User: The target is endoribonuclease YbeY from Bacillota: MQVLWTDAQDRFPLPPHLPELMVELATQVAARLSLDKDTELSLAFVDDEEIQRLNLAFRGKDAPTDVLSFANADEDDLPTPPGAPKLLGDIVISLERAHAQAALFGHSLEREVAFLLVHGLLHLAGYDHDVDNSGEMHELTESILSEAGWRR
The starting nanobody is: EVQLVESGGGLVEAGGSLRLSCVASGLPVYYLHTAWFRQVPGQEREFVSHILRFTEPTYYADSVKGRFTISRDNAKNAMYLQMNELKPDDTAVYYCAAVSSGYYDLGNPKAYTFWGQGTQVTVSS

Predicted starting complex, target first:
């Protein structure tokens, strides 16, 4: 998996090593979820204002959130050019909200961002979090983080 | 509705340069996967370049790598194609394309729901 990332906000400094840690985590988790290894992931860090605009534009919900995932569909009769990566999708994380949640829950910013990244990857992999979000999704996210060496 | 308007086509001598513009309306271009395609009469649309939303990675067809550069100006809600070292084989109608929903292969014209009307580029020898 190739992970491309951008810091599209200036409210909070992005720790210098965090993007590399997230690239490593995303690659490890994608393998764990049996995602196509020749895929590309887009990872964007934004603030609450920008994620609220995205949430409204794409979900019809005029509220901030901590993470949004945008999955891509595949067309079986439309082959990918040789050597070109397939686009898995986009994960957009509010660094502002992650910073607030890390402080509230008593873990590092890095740990909170890692949680949101795994949560977003589960959505791109097709996991449903409606009724199950109260227990199953969170348990799976924590289990995957622990397997990847991310402890509280 | 997303609408796309191309401009900047014309006649240019081989080895010359030209810059195409594509102005979007209806959504911010930052929220769109956007691309350039080209078409010679009697042939299917050929992928030239795309730039993805958010992180803005760029991809090029092998025939244009090193000569063409795709870019965006989010403040102007526009996408550009800078074409250098033009060859007669670059003669085509150039189309701006966009999509707001996900598709796994964005080098395929079927991935795109929004298209401009096209602009003619003619490269004389």
């Amino acid at each position: 998996m190739q992970v491309l990332w951008t810091d599209a906000q200036d409210r909070f400094p992005l720790p210098p090593h965090l993007p590399e840690l997230m690239v490593e985590l995303a690659t490890q988790v994608a393998a764990r979820l049996s995602l196509d290894k020749d895929t590309e992931l887009s990872l964007a860090f934004v603030d609450d204002e920008e994620i609220q605009r995205l949430n409204l534009a794409f979900r019809g919900k005029d509220a901030p959130t901590d993470v949004l995932s945008f999955a891509n569909a595949d067309e079986d009769d439309l082959p990918t050019p040789p050597g070109a990566p397939k686009l898995l999708g986009d994960i957009v994380i509010s660094l502002e909200r992650a910073h607030a949640q890390a402080a509230l829950f008593g873990h590092s910013l890095e740990r909170e961002v890692a949680f949101l990244l795994v949560h977003g990857l589960l959505h791109l992999a097709g996991y449903d979090h409606d009724v199950d979000n109260s227990g199953e999704m969170h348990e799976l996210t924590e289990s995957i983080l622990s397997e990847a060496g991310w402890r509280r | 509705e997303v609408q796309l308007v191309e401009s900047g086509g014309g006649l240019v001598e081989a080895g010359g340069s030209l810059r195409l513009s594509c102005v979007a309306s209806g959504l911010p271009v930052y929220y769109l996967h956007t691309a350039w395609f080209r078409q010679v009469p009697g042939q299917e649309r050929e992928f030239v370049s795309h730039i993805l939303r958010f992180t803005e990675p760029t991809y090029y067809a092998d025939s244009v790598k090193g000569r063409f550069t795709i870019s965006r100006d989010n403040a102007k809600n526009a996408m550009y194609l800078q074409m250098n070292e033009l060859k007669p084989d670059d003669t085509a109608v150039y189309y701006c394309a966009a999509v707001s929903s996900g598709y796994y292969d964005l080098g395929n014209p079927k991935a795109y729901t929004f298209w401009g009307q096209g602009t003619q580029v003619t490269v004389s020898s």
Where do they meet?

Advisor: The site spans the target's helical residues E50, R53, L54, A57 and F58, strand residues including L4 to T6, S42, F70, D90 and V92, and loop residues such as A8, N72 and L78. Numbering is sequential along each chain. All structures and outcomes here are computed, with no binder made or measured.

User: The first trial is Y30F in CDR1. Binder Y30 only grazes target A8 and E50. What happens?

Advisor: The substitution is computed to be favorable, making this the incumbent, the best design so far and the basis for the next trial. F30 rests against A8, and binder R53 gains packing with target D90. Shedding the hydroxyl probably suits alanine's nonpolar surface.

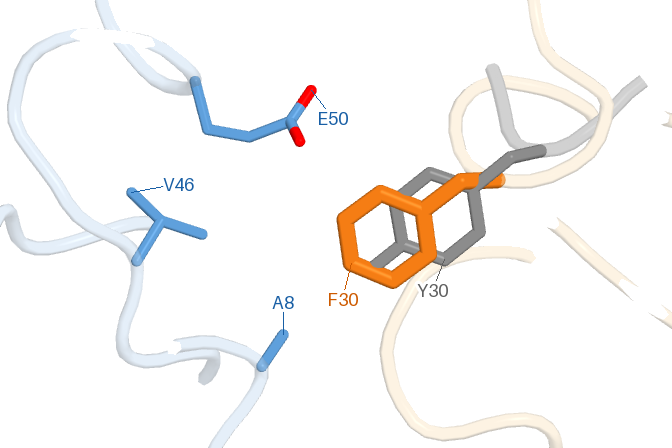
Y30F is shown with the old side chain gray, the new one orange, and target A8, V46 and E50 blue. In every panel, a dashed line is a polar contact in that particular model; a bond that most other predictions lack is treated as absent in the text.

User: What about R53Y in CDR2? Binder R53 touches target F70 and forms a salt bridge with D90.

Advisor: It is computed to be strongly unfavorable, so R53 stays. No reliable binding arrangement emerges, plausibly because tyrosine has no charge to pair with D90.

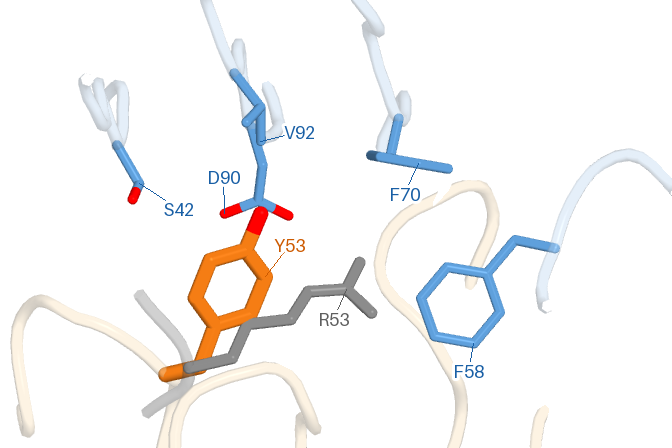
R53Y is shown with target F58, F70 and D90.

User: And F30L, where the binder's ring lies against target A8?

Advisor: That is computed to be very unfavorable, and F30 remains. The nanobody cannot be placed with certainty. Leucine may lack the ring's reach and flat face.

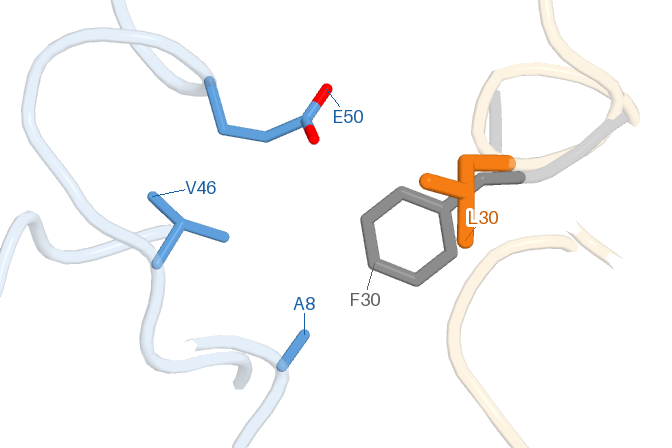
F30L is overlaid on the earlier pose, with target A8, V46 and E50.

User: Binder T55 in CDR2 contacts target L4, W5 and T6 and hydrogen-bonds to S42. How does T55F fare?

Advisor: Phenylalanine here is computed to be highly unfavorable and is dropped. The prediction settles on no clear complex, suggesting that the ring is too bulky against these strands.

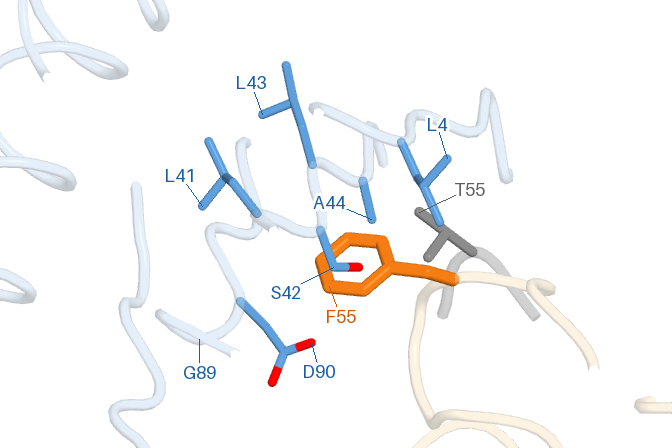
T55F is overlaid on the earlier pose, with target L4, S42 and A44.

User: What does Y31H do in CDR1? Binder Y31 hydrogen-bonds to target E50 and lies along target R53, L54, A57 and F58.

Advisor: It is computed to be sharply unfavorable, so Y31 is kept. The binding geometry becomes uncertain. Histidine is probably too short to cover that helical surface and reach E50.

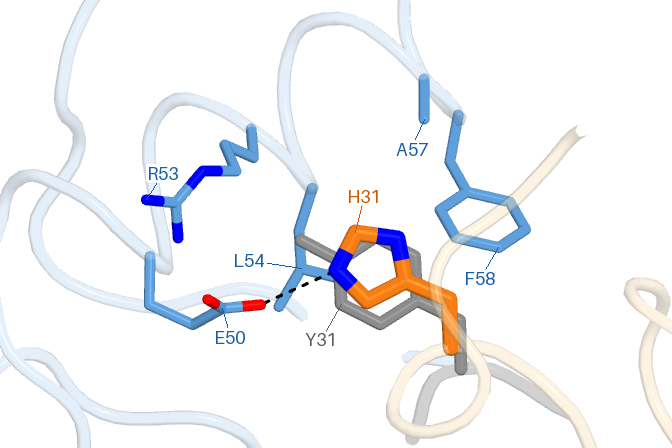
Y31H is shown with target E50, L54 and F58.

User: In CDR3, binder G102 shares a backbone hydrogen bond with target A73. What about G102S?

Advisor: Serine is computed to be favorable and joins the incumbent. It keeps that bond and adds contact with target N72 and L87, though binder R53 loses its packing against D90. The small side chain may fill space that glycine leaves empty.

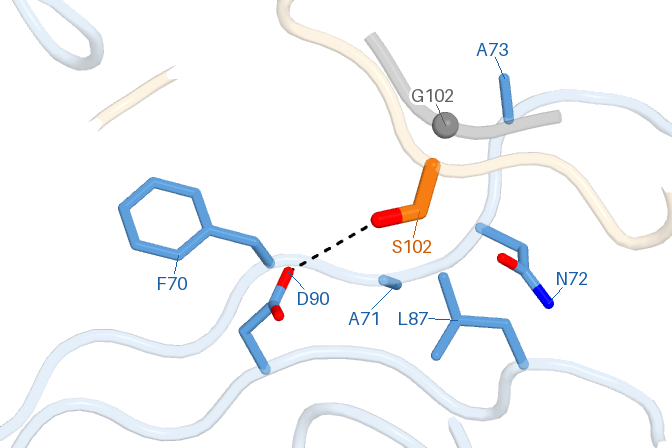
G102S is shown with target N72, A73 and L87.

User: How about T55L, replacing the threonine that meets target L4, W5, T6 and S42?

Advisor: This is computed to be strongly unfavorable, and T55 stays. Leucine touches the same residues but cannot hydrogen-bond to S42, and binder P57 loses contact with L4. The missing hydroxyl and extra bulk may both matter.

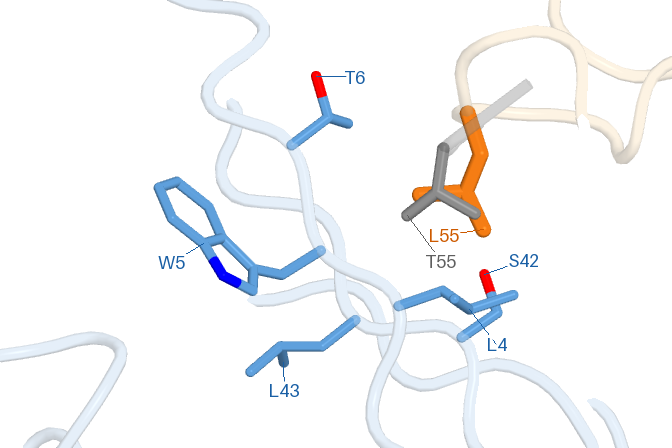
T55L is shown with target L4, T6 and S42.

User: What if Y103N and Y104N come together in CDR3? Binder Y103 contacts target A73 and L78, while Y104 contacts N72, T80 and K86.

Advisor: The pair is computed to be favorable, and both carry forward. N103 makes a backbone hydrogen bond to target N72. N104 hydrogen-bonds to N72 and the L78 backbone, and touches T80. Compact polar residues seem to suit this target loop, but neither substitution can be credited alone.

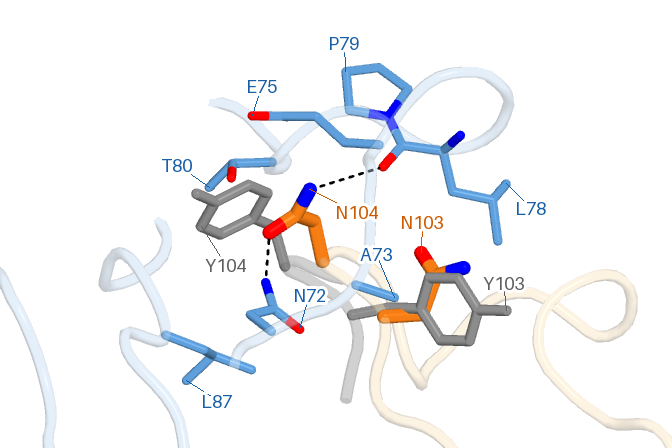
Y103N and Y104N are shown with target N72, L78 and T80.

User: Binder F54 in CDR2 sits among target L54, F70, D90 and V92. What comes of F54H?

Advisor: The result is computed to be very unfavorable, leaving F54 in place. The nanobody adopts a different pose, with H54 touching target E75 and L87 and hydrogen-bonding to D90. A polar ring probably suits the original, largely hydrophobic patch poorly.

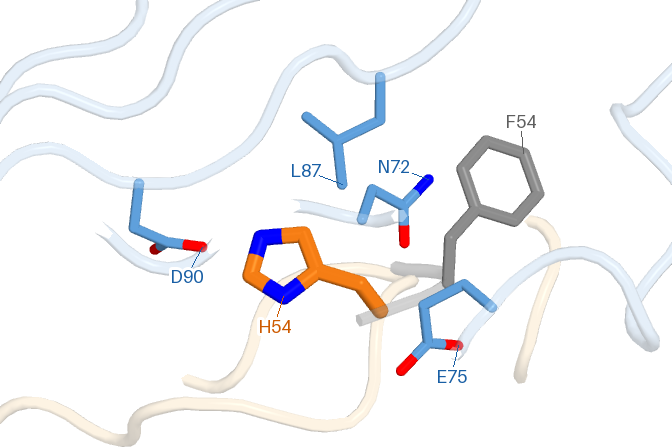
F54H is shown with the old binder overlaid on the new pose, beside target E75, L87 and D90.

User: And F54M, at that same patch around target F70 and V92?

Advisor: Methionine is computed to be highly unfavorable too and is discarded. No dependable pose appears, so hydrophobicity alone seems insufficient without phenylalanine's rigid shape.

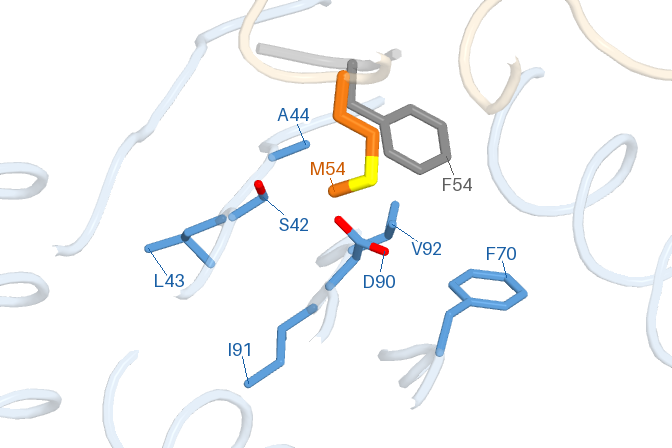
F54M is shown with target F70, D90 and V92.

User: Binder N103 has a backbone hydrogen bond to target N72. What does N103R change?

Advisor: It is computed to be roughly neutral, so the incumbent keeps N103. Arginine forms a salt bridge with target D74, and binder S102 gains a hydrogen bond to D90. However, S102 loses its packing with N72, and binder T55 loses its bond to S42. The gains and losses may cancel.

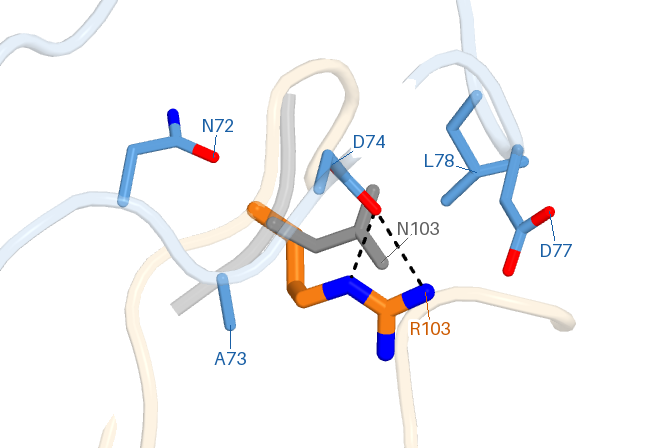
N103R is shown with target N72, D74 and L78.

User: What about T55V with N104S? Binder T55 meets target L4 to T6 and bonds to S42, while N104 engages N72, L78 and T80.

Advisor: Together they are computed to be unfavorable, and neither is kept. V55 preserves the packing without the hydrogen bond, S104 only brushes its neighbors, and binder F30 gains contact with target V46. Lost polar contacts at either position could be responsible.

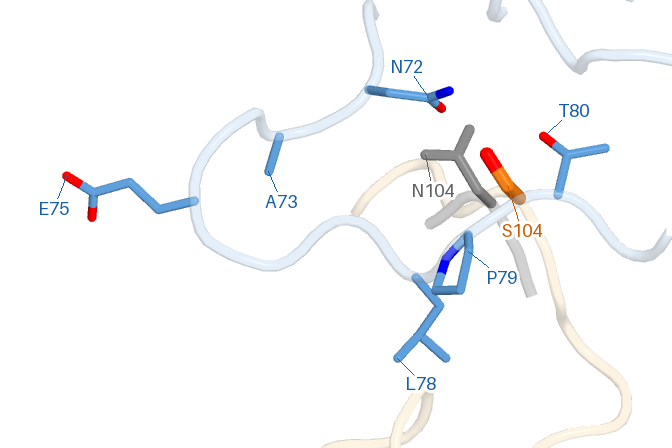
N104S is shown with target N72, L78 and T80.

User: How does the reversion F30Y fare, with binder F30 resting on target A8?

Advisor: Restoring tyrosine is computed to be unfavorable, so F30 stays. Y30 scarcely reaches target T6 and A8, and binder Y31 loses contact with target R53. As in the first trial, the hydroxyl seems to hinder the ring's seating.

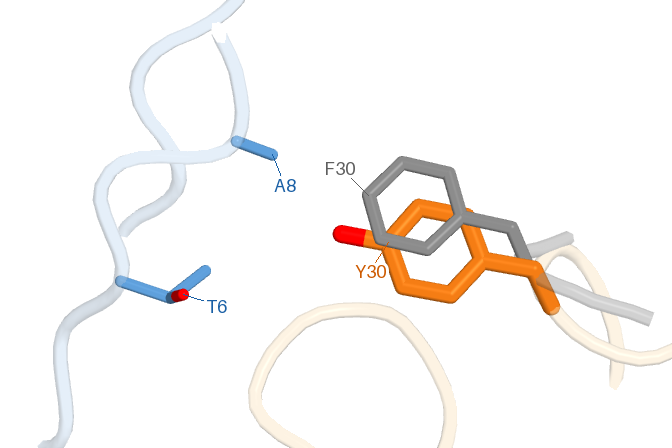
F30Y is shown with target T6 and A8.

User: And T55K, where threonine lies across target L4, W5, T6 and S42?

Advisor: Lysine is computed to be strongly unfavorable and is rejected. It touches only L4 and S42 and lacks the S42 hydrogen bond, although binder F54 gains a backbone bond to T6. A long, charged chain probably fits poorly here.

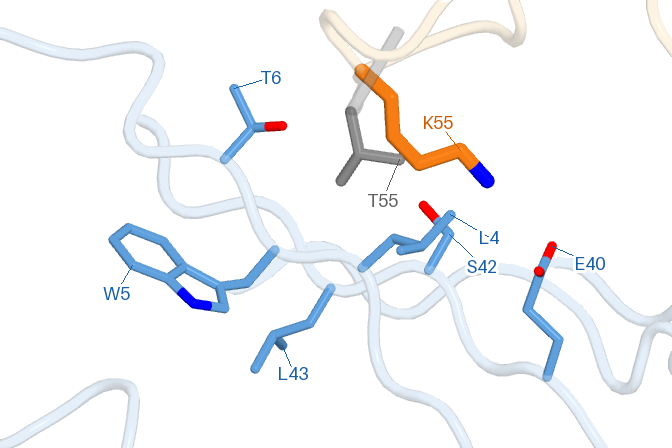
T55K is shown with target L4, E40 and S42.

User: What about Y31N, replacing the ring that covers the target helix and bonds to E50?

Advisor: It is computed to be very unfavorable, and Y31 remains. No well-defined complex results. Asparagine can hydrogen-bond, but presumably lacks the necessary reach and surface.

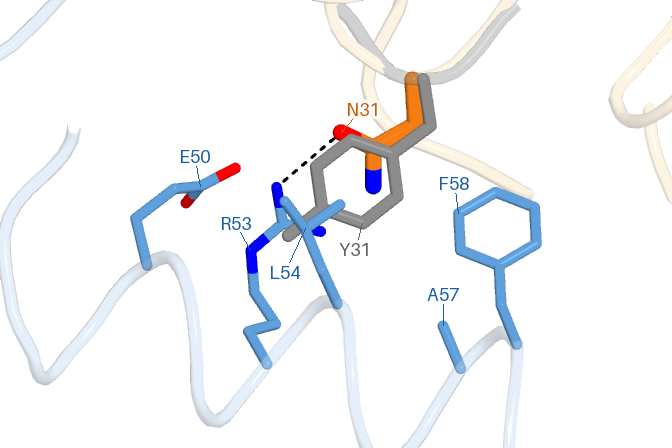
Y31N is shown with target E50, L54 and F58.

User: How do T55V and G107D fare together? Binder T55 contacts target L4 to T6 and S42, while G107 in CDR3 has no consistent target contact.

Advisor: The combination is computed to be sharply unfavorable, leaving the incumbent unchanged. Valine again packs without the S42 hydrogen bond, and D107 finds no stable partner. The lost hydroxyl is a suspect, but valine is never tried alone, and the contacts do not explain any effect of D107.

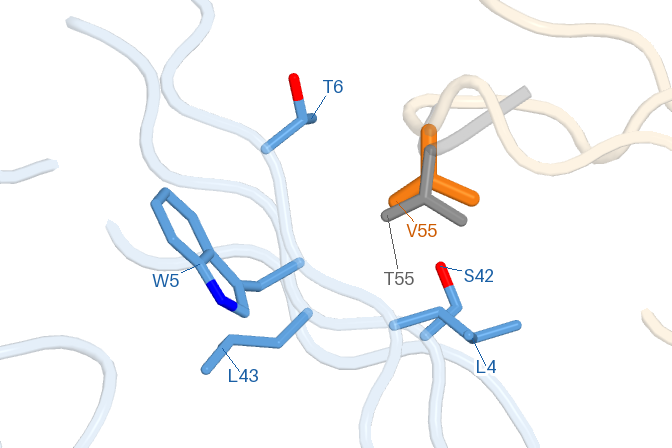
T55V is shown with target L4, T6 and S42.

User: Which design is best overall, and what does this target want?

Advisor: The best carries Y30F, G102S, Y103N and Y104N and is computed to be far more favorable than the start: EVQLVESGGGLVEAGGSLRLSCVASGLPVFYLHTAWFRQVPGQEREFVSHILRFTEPTYYADSVKGRFTISRDNAKNAMYLQMNELKPDDTAVYYCAAVSSSNNDLGNPKAYTFWGQGTQVTVSS

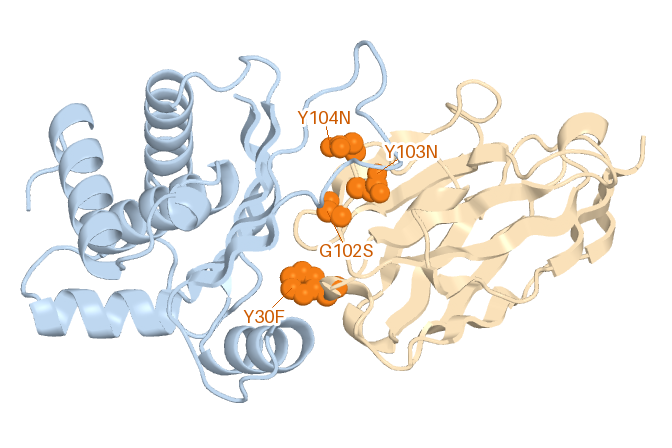
The final complex is shown with the target pale blue, the binder pale orange, and side chains that differ from the start as orange spheres.

The predictions favor an interface anchored by binder Y31, R53, F54 and T55. That means a hydroxyl-bearing ring on the target helix, a positive charge at target D90, a nonpolar ring against F70 and V92, and a small hydrogen-bonding side chain at S42. Around this core, they favor phenylalanine at binder position 30 and compact polar residues at 102 to 104 along the target's N72 loop, with arginine tolerated at 103. They disfavor leucine or tyrosine at 30, smaller side chains at 31, losing the charge at 53, polar or flexible replacements at 54, and added bulk or, probably, loss of the hydroxyl at 55.